Fitting a minibinder to DNA topoisomerase IV from Myroides

A protein surface built from strands and loops poses a mixed chemical problem. Its aromatic and aliphatic side chains offer nonpolar area to bury, but they lie among charges and exposed backbone groups that need new partners once water is displaced. The site considered here, on DNA topoisomerase IV from Myroides, is such a surface, and the binder is a helical miniprotein of 66 residues.

The target sequence, which may be a single domain, is: MKTKLLYFLPLFFLLISCYNQERNCANFKTGKFEFVAEINGEKKVSTFVRTENLEIETFEGKTDSAAIRWVNDCEFVLEKLNPKTMADKKPVSIKIVTTNGDECTFEYGYVGDARRERGTIKKIADL

The starting binder is: DEEEEFTKKLMVEVKKEDPEFMKRFEKWLKENGLDGDLSDEELYKLMVKYTNSDDWSGPLYYYLNQ

Modelled complex:
């Protein structure tokens, strides 16, 4: 008879844990991250470090850098620091659209362009 | 001014938060004869050159240009 009360206590704690479904964009402002890209049908991993104002990406032994300008808590603009092509000169807008623990989905596109793509990153470490 | 303050802050951040990157960068500086006394602004400009990849713009630019 008393066991029914004990069951309700654990369920209550589980429900509190589930209320953490709001976007937590702050968790993704800085850190070490992985991005899995599918390039020509092959999965490849890009890693990057994001600081407050700079993102350094490493892919297959090559590095690249971009400045970060936050527009709001969940949106920022990337701008390459040493662009080599006309496309590299275009800033990219990034919007975090969902978060789930250390994973998020984001929407991105060139600033001023209507085309949007989506991606997913995983945070692998804090700074 | 503002650019100098930003550069100093970035170099402090990278040194603290990505020591493996700094180790590779310092090796590159030595290999190119650039390991003397450099200001934070000079280091920042060289870091940007070091992080340049001529044949790769990153996965986001790859997808946007498909």
């Amino acid at each position: 008879m008393k066991t029914k009360l004990l069951y309700f206590l654990p369920l209550f704690f589980l429900l509190i844990s589930c209320y953490n479904q709001e976007r937590n964009c702050a968790n993704f402002k800085t850190g070490k991250f992985e991005f899995v890209a599918e390039i020509n049908g092959e999965k490849k991993v890009s890693t990057f470090v994001r600081t407050e104002n700079l993102e350094i990406e490493t892919f297959e032994g090559k590095t690249d850098s971009a400045a970060i300008r936050w527009v709001n808590d969940c949106e920022f603009v990337l701008e390459k620091l040493n662009p080599k092509t006309m496309a590299d000169k275009k800033p990219v807008s990034i919007k975090i659209v969902t978060t789930n623990g250390d994973e998020c989905t984001f929407e991105y596109g060139y600033v001023g362009d209507a085309r949007r793509e989506r991606g997913t990153i995983k945070k692998i470490a804090d700074l | 001014d503002e650019e100098e303050e930003f550069t100093k802050k970035l170099m402090v951040e990278v040194k603290k938060e990505d020591p493996e990157f700094m180790k590779r960068f310092e090796k590159w500086l030595k290999e190119n004869g650039l390991d003397g006394d450099l200001s934070d602004e000079e280091l920042y400009k060289l870091m940007v050159k070091y992080t340049n990849s001529d044949d790769w713009s990153g996965p986001l630019y790859y997808y946007l240009n498909q």

All structures here are computed, and calculation rather than experiment decides whether a mutation strengthens, weakens or maintains predicted binding. Each variant is made from the best design so far, the incumbent, and compared with it.

At the outset, the binder's first two helices rest near target N53 and I56, and helix 3 lies against target K62 to S65. A loop then leads to helix 4, whose leucines and tyrosines meet target F35, V92, Y108 and Y110.

The first variant carries D54Q in that loop, and the modelled interface deteriorates. The binder's aspartate forms a salt bridge with target K84, which a neutral glutamine cannot reproduce. Losing the charge pair may be the cost in this starting arrangement, although the variant cannot be placed reliably enough to tell.

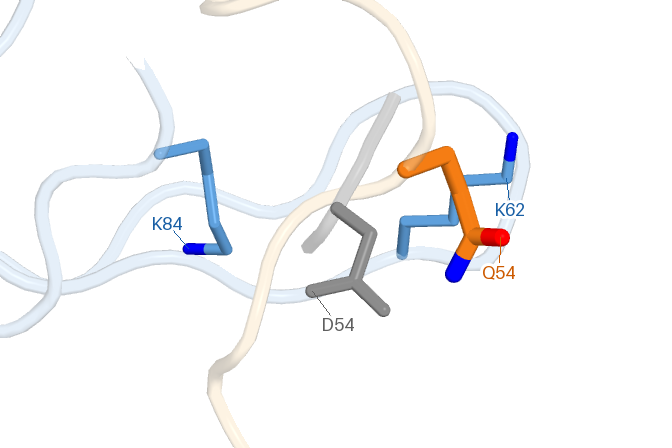
Binder mutation D54Q near target K62 and K84, with the old side chain in gray, the new one in orange and target residues in blue. Here and below, any dashes link polar atoms that lie close in one sampled model; the text counts only contacts that most of the models share.

With P59G, at the start of helix 4, the modelled interface also deteriorates. The proline sits against target F35, S46 and E57, whereas the glycine variant has no dependable placement. Glycine removes the ring and frees the backbone, so both packing and local rigidity probably suffer.

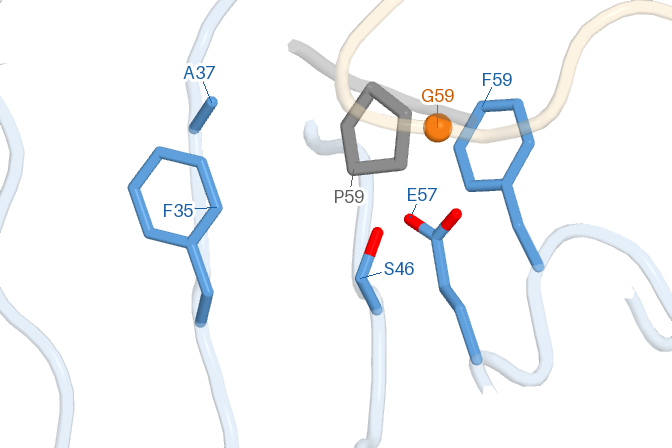
P59G beside target F35, A37, S46, E57 and F59.

S53N/G58E changes the end of helix 3 and the following loop, and the modelled interface deteriorates. Binder S53 originally leans on target K62, while G58 only grazes target E57 and K80. The new contacts are uncertain. A glutamate might crowd or repel target E57, but neither mutation can be blamed separately.

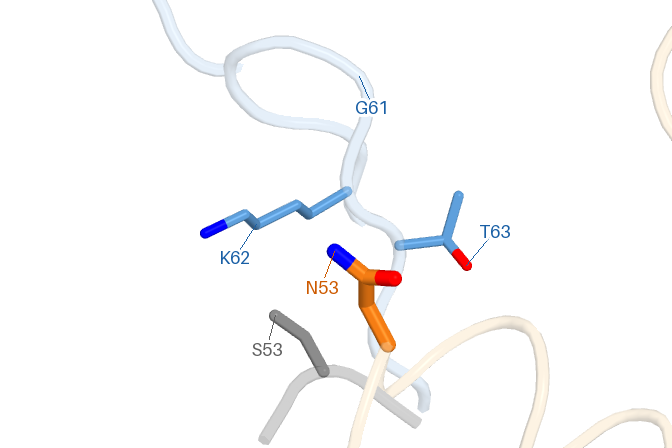
S53N near target G61, K62 and T63, with the variant overlaid on the earlier pose.

S53L, tried alone, makes the modelled interface deteriorate. A branched hydrocarbon replaces the small serine next to target K62, and no clear binding arrangement emerges. Both replacements tried here are larger than serine, which suggests limited room without establishing it.

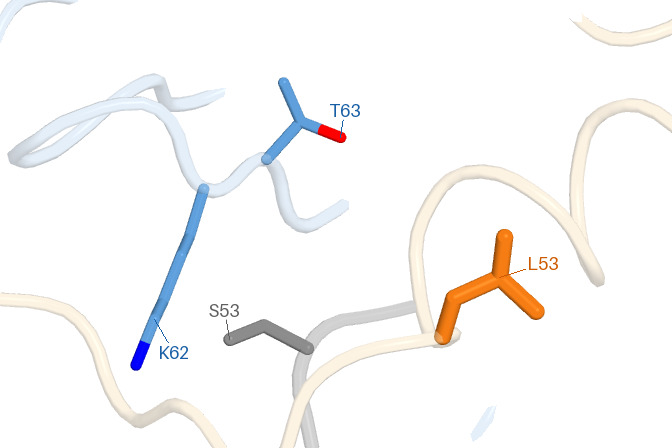
S53L near target K62 and T63, with the variant overlaid on the earlier pose.

Next comes K15A in helix 1, and the modelled interface improves. The lysine has no lasting partner, but the alanine packs against target T63 as the binder shifts. Binder T7 reaches target L54, and binder L10 and M11 reach target I56, while helix 3 gives up contacts with target D64, L81 and N82. Removing a long, charged side chain plausibly lets helix 1 settle closer. This variant becomes the incumbent.

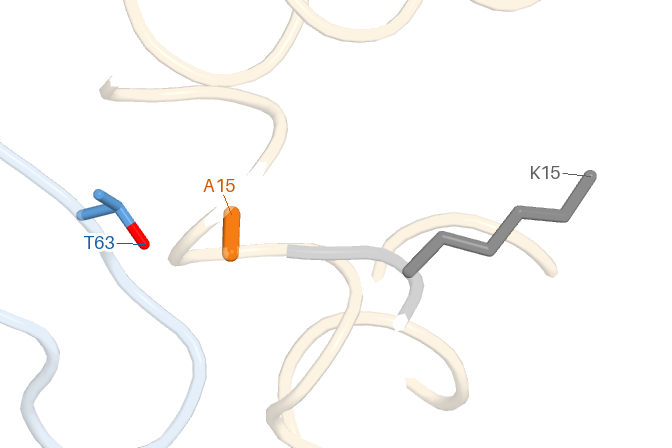
K15A beside target T63, with the old binder overlaid on the new pose.

Reversing a loop charge with D54K causes the modelled interface to deteriorate sharply. In the shifted incumbent, binder D54 lies against target K62. Lysine keeps that contact and adds a backbone hydrogen bond to target K84, but helix 3 loses hydrogen bonds to target N82 and K84. Placing a positive charge near these target lysines is the likely difficulty.

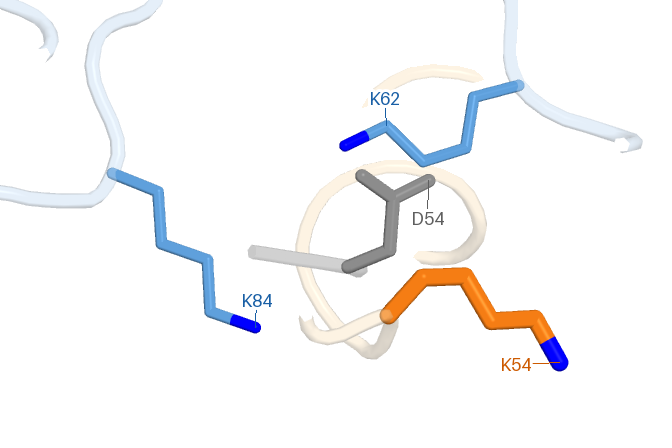
D54K with target K62 and K84.

The modelled interface deteriorates with D54H too, though less severely. Histidine makes a backbone hydrogen bond to target K84 but leaves target K62, and nearby binder S57 loses its hydrogen bonds to target K80 and D88. The ring may be awkward for the loop to accommodate.

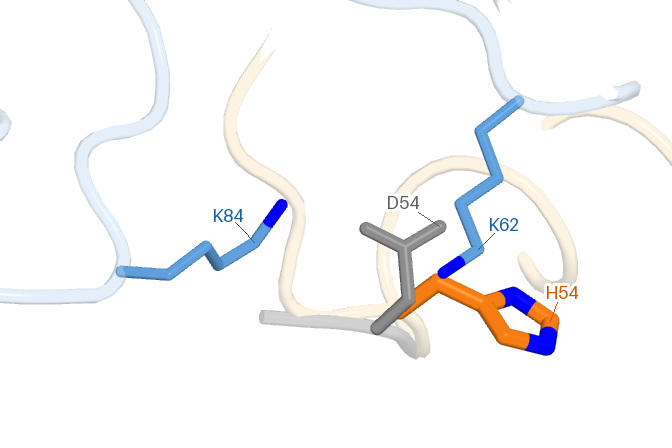
D54H with target K62 and K84.

In helix 2, F21L makes the modelled interface deteriorate greatly. The phenylalanine rests on target G61, and the leucine variant cannot be positioned with confidence. Glycine leaves its backbone accessible, and a flat ring may fit there better than a branched side chain that offers no hydrogen bonds in compensation.

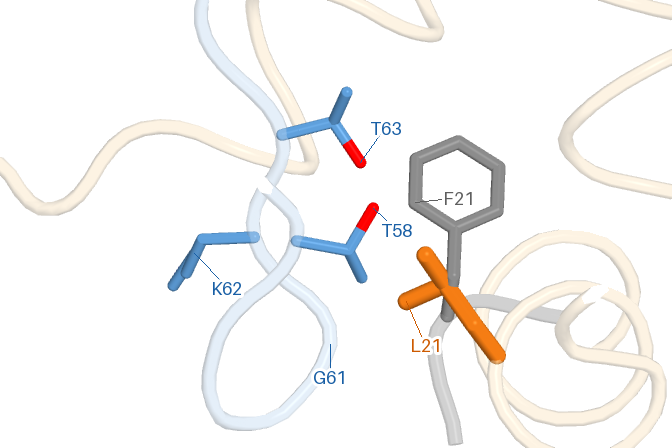
F21L near target T58, G61, K62 and T63, with the variant overlaid on the earlier pose.

D54M leaves the modelled interface essentially unchanged. Methionine lies against target K62 just as aspartate does, which suggests that a negative charge is dispensable in this pose and that a flexible, neutral chain can serve. The mutation is not carried forward.

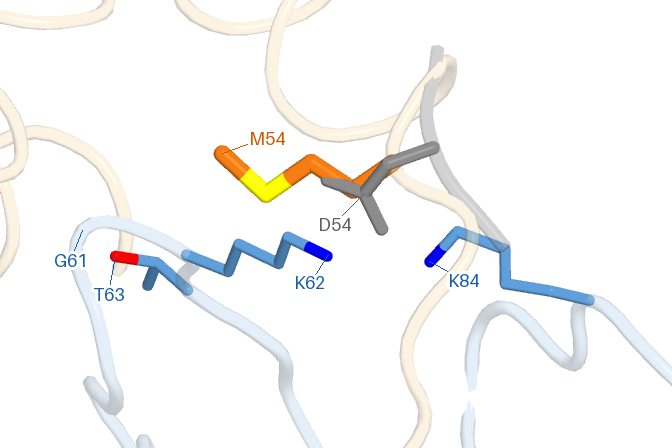
D54M among target G61, K62, T63 and K84.

Under the paired mutations D54N/Y63F, the modelled interface again holds level. Asparagine stays against target K62 and hydrogen bonds to the backbone of target T63. In helix 4, removing the tyrosine hydroxyl forfeits a bond to the backbone of target E38, and the ring trades target Y108 for I39 while keeping F35 and A37. The mutations could each be neutral or could cancel, and neither is kept.

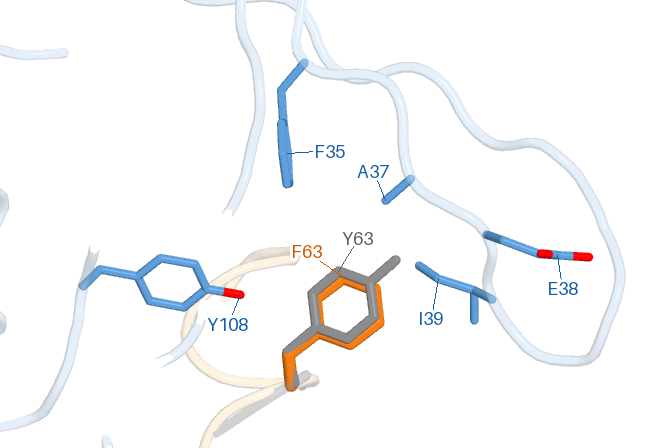
Y63F among target F35, A37, E38, I39 and Y108.

With T51N in helix 3, the modelled interface improves. The incumbent's threonine contributes only a backbone hydrogen bond to target K84. Asparagine retains it, packs against target K62 and bonds to the backbone of target T63, so its amide appears to reach a partner that threonine misses. Elsewhere, binder Y44 takes over from N52 in bonding to target N82. T51N joins K15A in the incumbent.

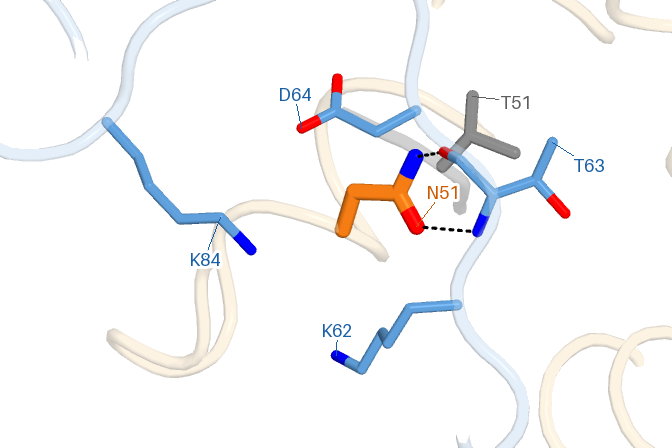
T51N with target K62, T63, D64 and K84.

Enlarging a helix 4 side chain through L64F makes the modelled interface deteriorate. Leucine fits among target V92, Y108, G109 and Y110. Phenylalanine loses V92 and extends toward target R115 and E117, while binder Y44 and V48 part from target N82. The ring seems to suit this nonpolar patch less well, even though it reaches new neighbours.

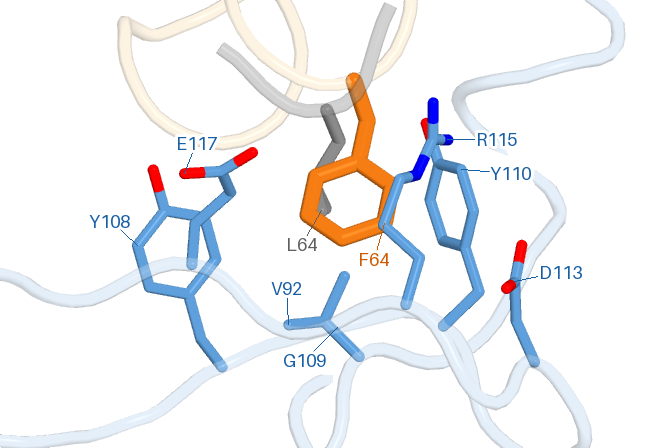
L64F among target V92, Y108, G109, Y110, R115 and E117.

N51L exchanges the helix 3 amide for a hydrocarbon of similar size, and the modelled interface deteriorates. Leucine touches target T63, but the hydrogen bonds to target T63 and K84 disappear, along with the packing on K62. Taken with the threonine comparison, this suggests that the position needs a polar group with suitable reach.

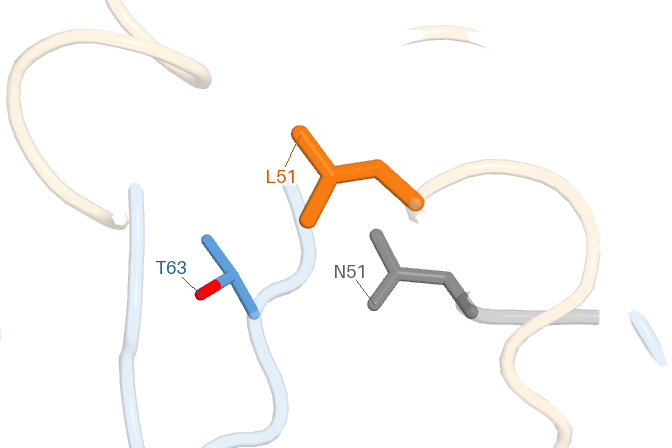
N51L beside target T63, with the old binder overlaid on the new pose.

When helix 4 receives L60S, the modelled interface deteriorates severely. Leucine nestles against the rings of target F35, F106 and Y108. Serine instead hydrogen bonds to target K80 and D88, and the binder moves. The new polar bonds apparently cannot repay the loss of hydrophobic packing, perhaps because water already serves those charged groups well.

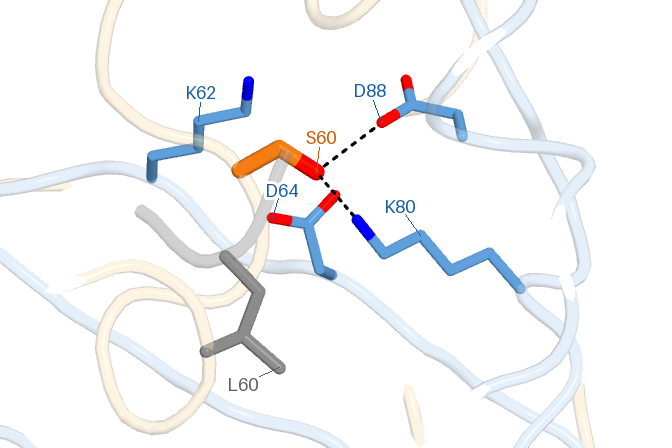
L60S with target K62, D64, K80 and D88, with the old binder overlaid on the new pose.

The loop mutation W56F improves the modelled interface. Phenylalanine preserves tryptophan's packing against target F59 and its backbone hydrogen bond to target K84, and it also meets target I39. The smaller ring probably fits more neatly beside these nonpolar residues. The incumbent is now K15A/T51N/W56F.

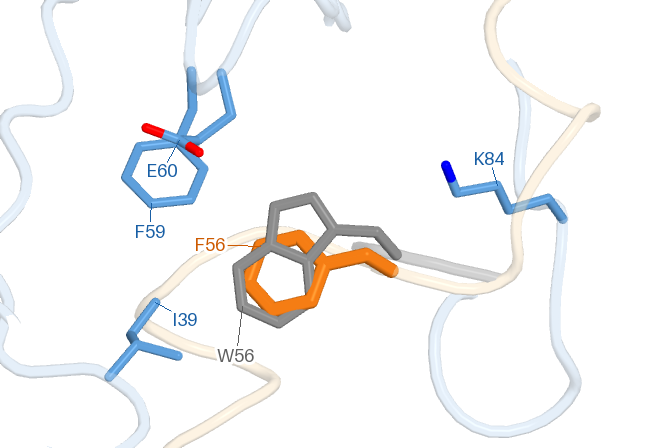
W56F with target I39, F59, E60 and K84.

D54Q/S57Q puts two glutamines in the same loop, and the modelled interface improves. By now binder D54 forms salt bridges with target K62 and K84, whereas Q54 keeps only the backbone bond to K84. Binder Q57 gives up serine's hydrogen bonds to target K80 and D88 and merely brushes target F59.

These local losses do not explain the gain, though elsewhere binder L10 meets target L54 and binder N51 gains a bond to target T63. Both mutations are carried forward, with neither credited alone. D54Q was unfavorable in the starting design, so its accompanying mutation or the changed surroundings may matter.

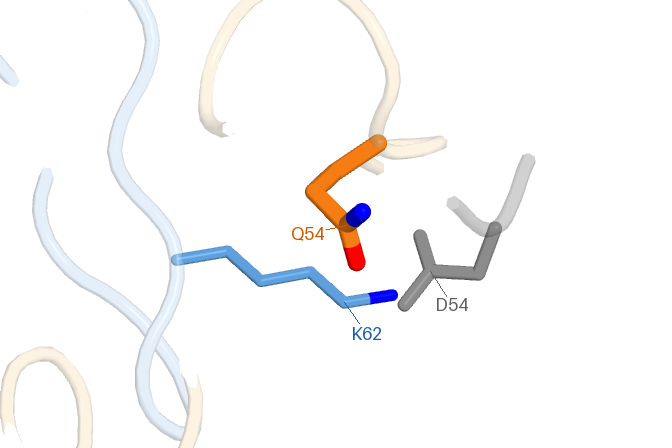
D54Q beside target K62, with the old binder overlaid on the new pose.

With F21Q in helix 2, the modelled interface improves. Phenylalanine at this stage covers target G61, K62 and T63. Glutamine packs against target T58, hydrogen bonds to the backbone of target V45 and E60, and pairs its own backbone with that of target G61. Binder M11 also gains packing on target I56, T63 and D64. The amide likely satisfies exposed backbone groups, which leucine at this position could not do. F21Q enters the incumbent.

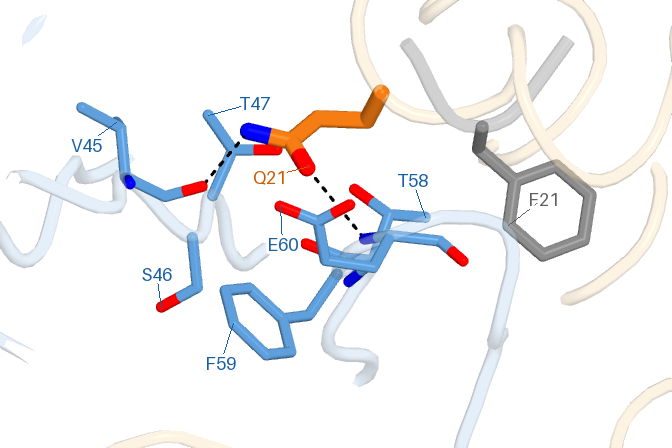
F21Q near target V45, T47, T58 and E60, with the old binder overlaid on the new pose.

G58M adds a long side chain just before helix 4, and the modelled interface deteriorates steeply. Glycine hardly contacts target E57 and F59, while methionine presses against both, as well as T58, K62 and D64. Binder P59 and Y63 lose target A37, and binder D18 loses its hydrogen bond to target T58. The added bulk may act as a wedge, making contacts of its own while disturbing others.

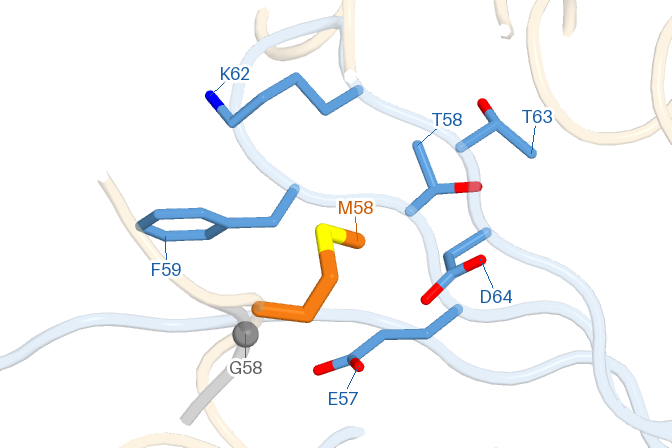
G58M among target E57, T58, F59, K62, T63 and D64.

The best design overall is K15A/F21Q/T51N/D54Q/W56F/S57Q, whose modelled interface is confidently placed and greatly improved over the start.

Its sequence is: DEEEEFTKKLMVEVAKEDPEQMKRFEKWLKENGLDGDLSDEELYKLMVKYNNSQDFQGPLYYYLNQ

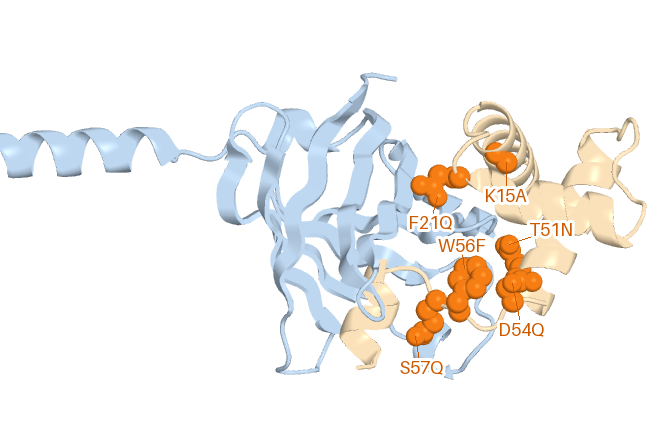
The whole final complex, with the target in pale blue, the binder in pale orange and side chains that differ from the start as orange spheres.

For this target, the predictions favor nonpolar packing at both ends of the binder. In helix 4, binder P59 covers target F35, A37, I39 and F59, while L60 and L64 meet the patch around target V92 and Y108, supported by neighbouring tyrosines and backbone bonds to target R115. In helix 1, binder F6, T7, L10, M11 and V14 cover the region around target L54 and I56, with alanine preferred to lysine at position 15.

Between those ends, the predictions favor amides at binder positions 21 and 51, where they can hydrogen bond to the target backbone around E60 to T63, and phenylalanine at 56 beside target F59. Binder position 54 depends on its setting: it accepts aspartate or certain neutral side chains, and glutamine is favored there only as tested together with Q57.

The changes predicted to be worth avoiding are lysine or histidine at binder position 54, leucine at 21, 51 or 53, bulk at 58, phenylalanine at 64, and loss of the proline at 59 or the hydrophobic side chain at 60.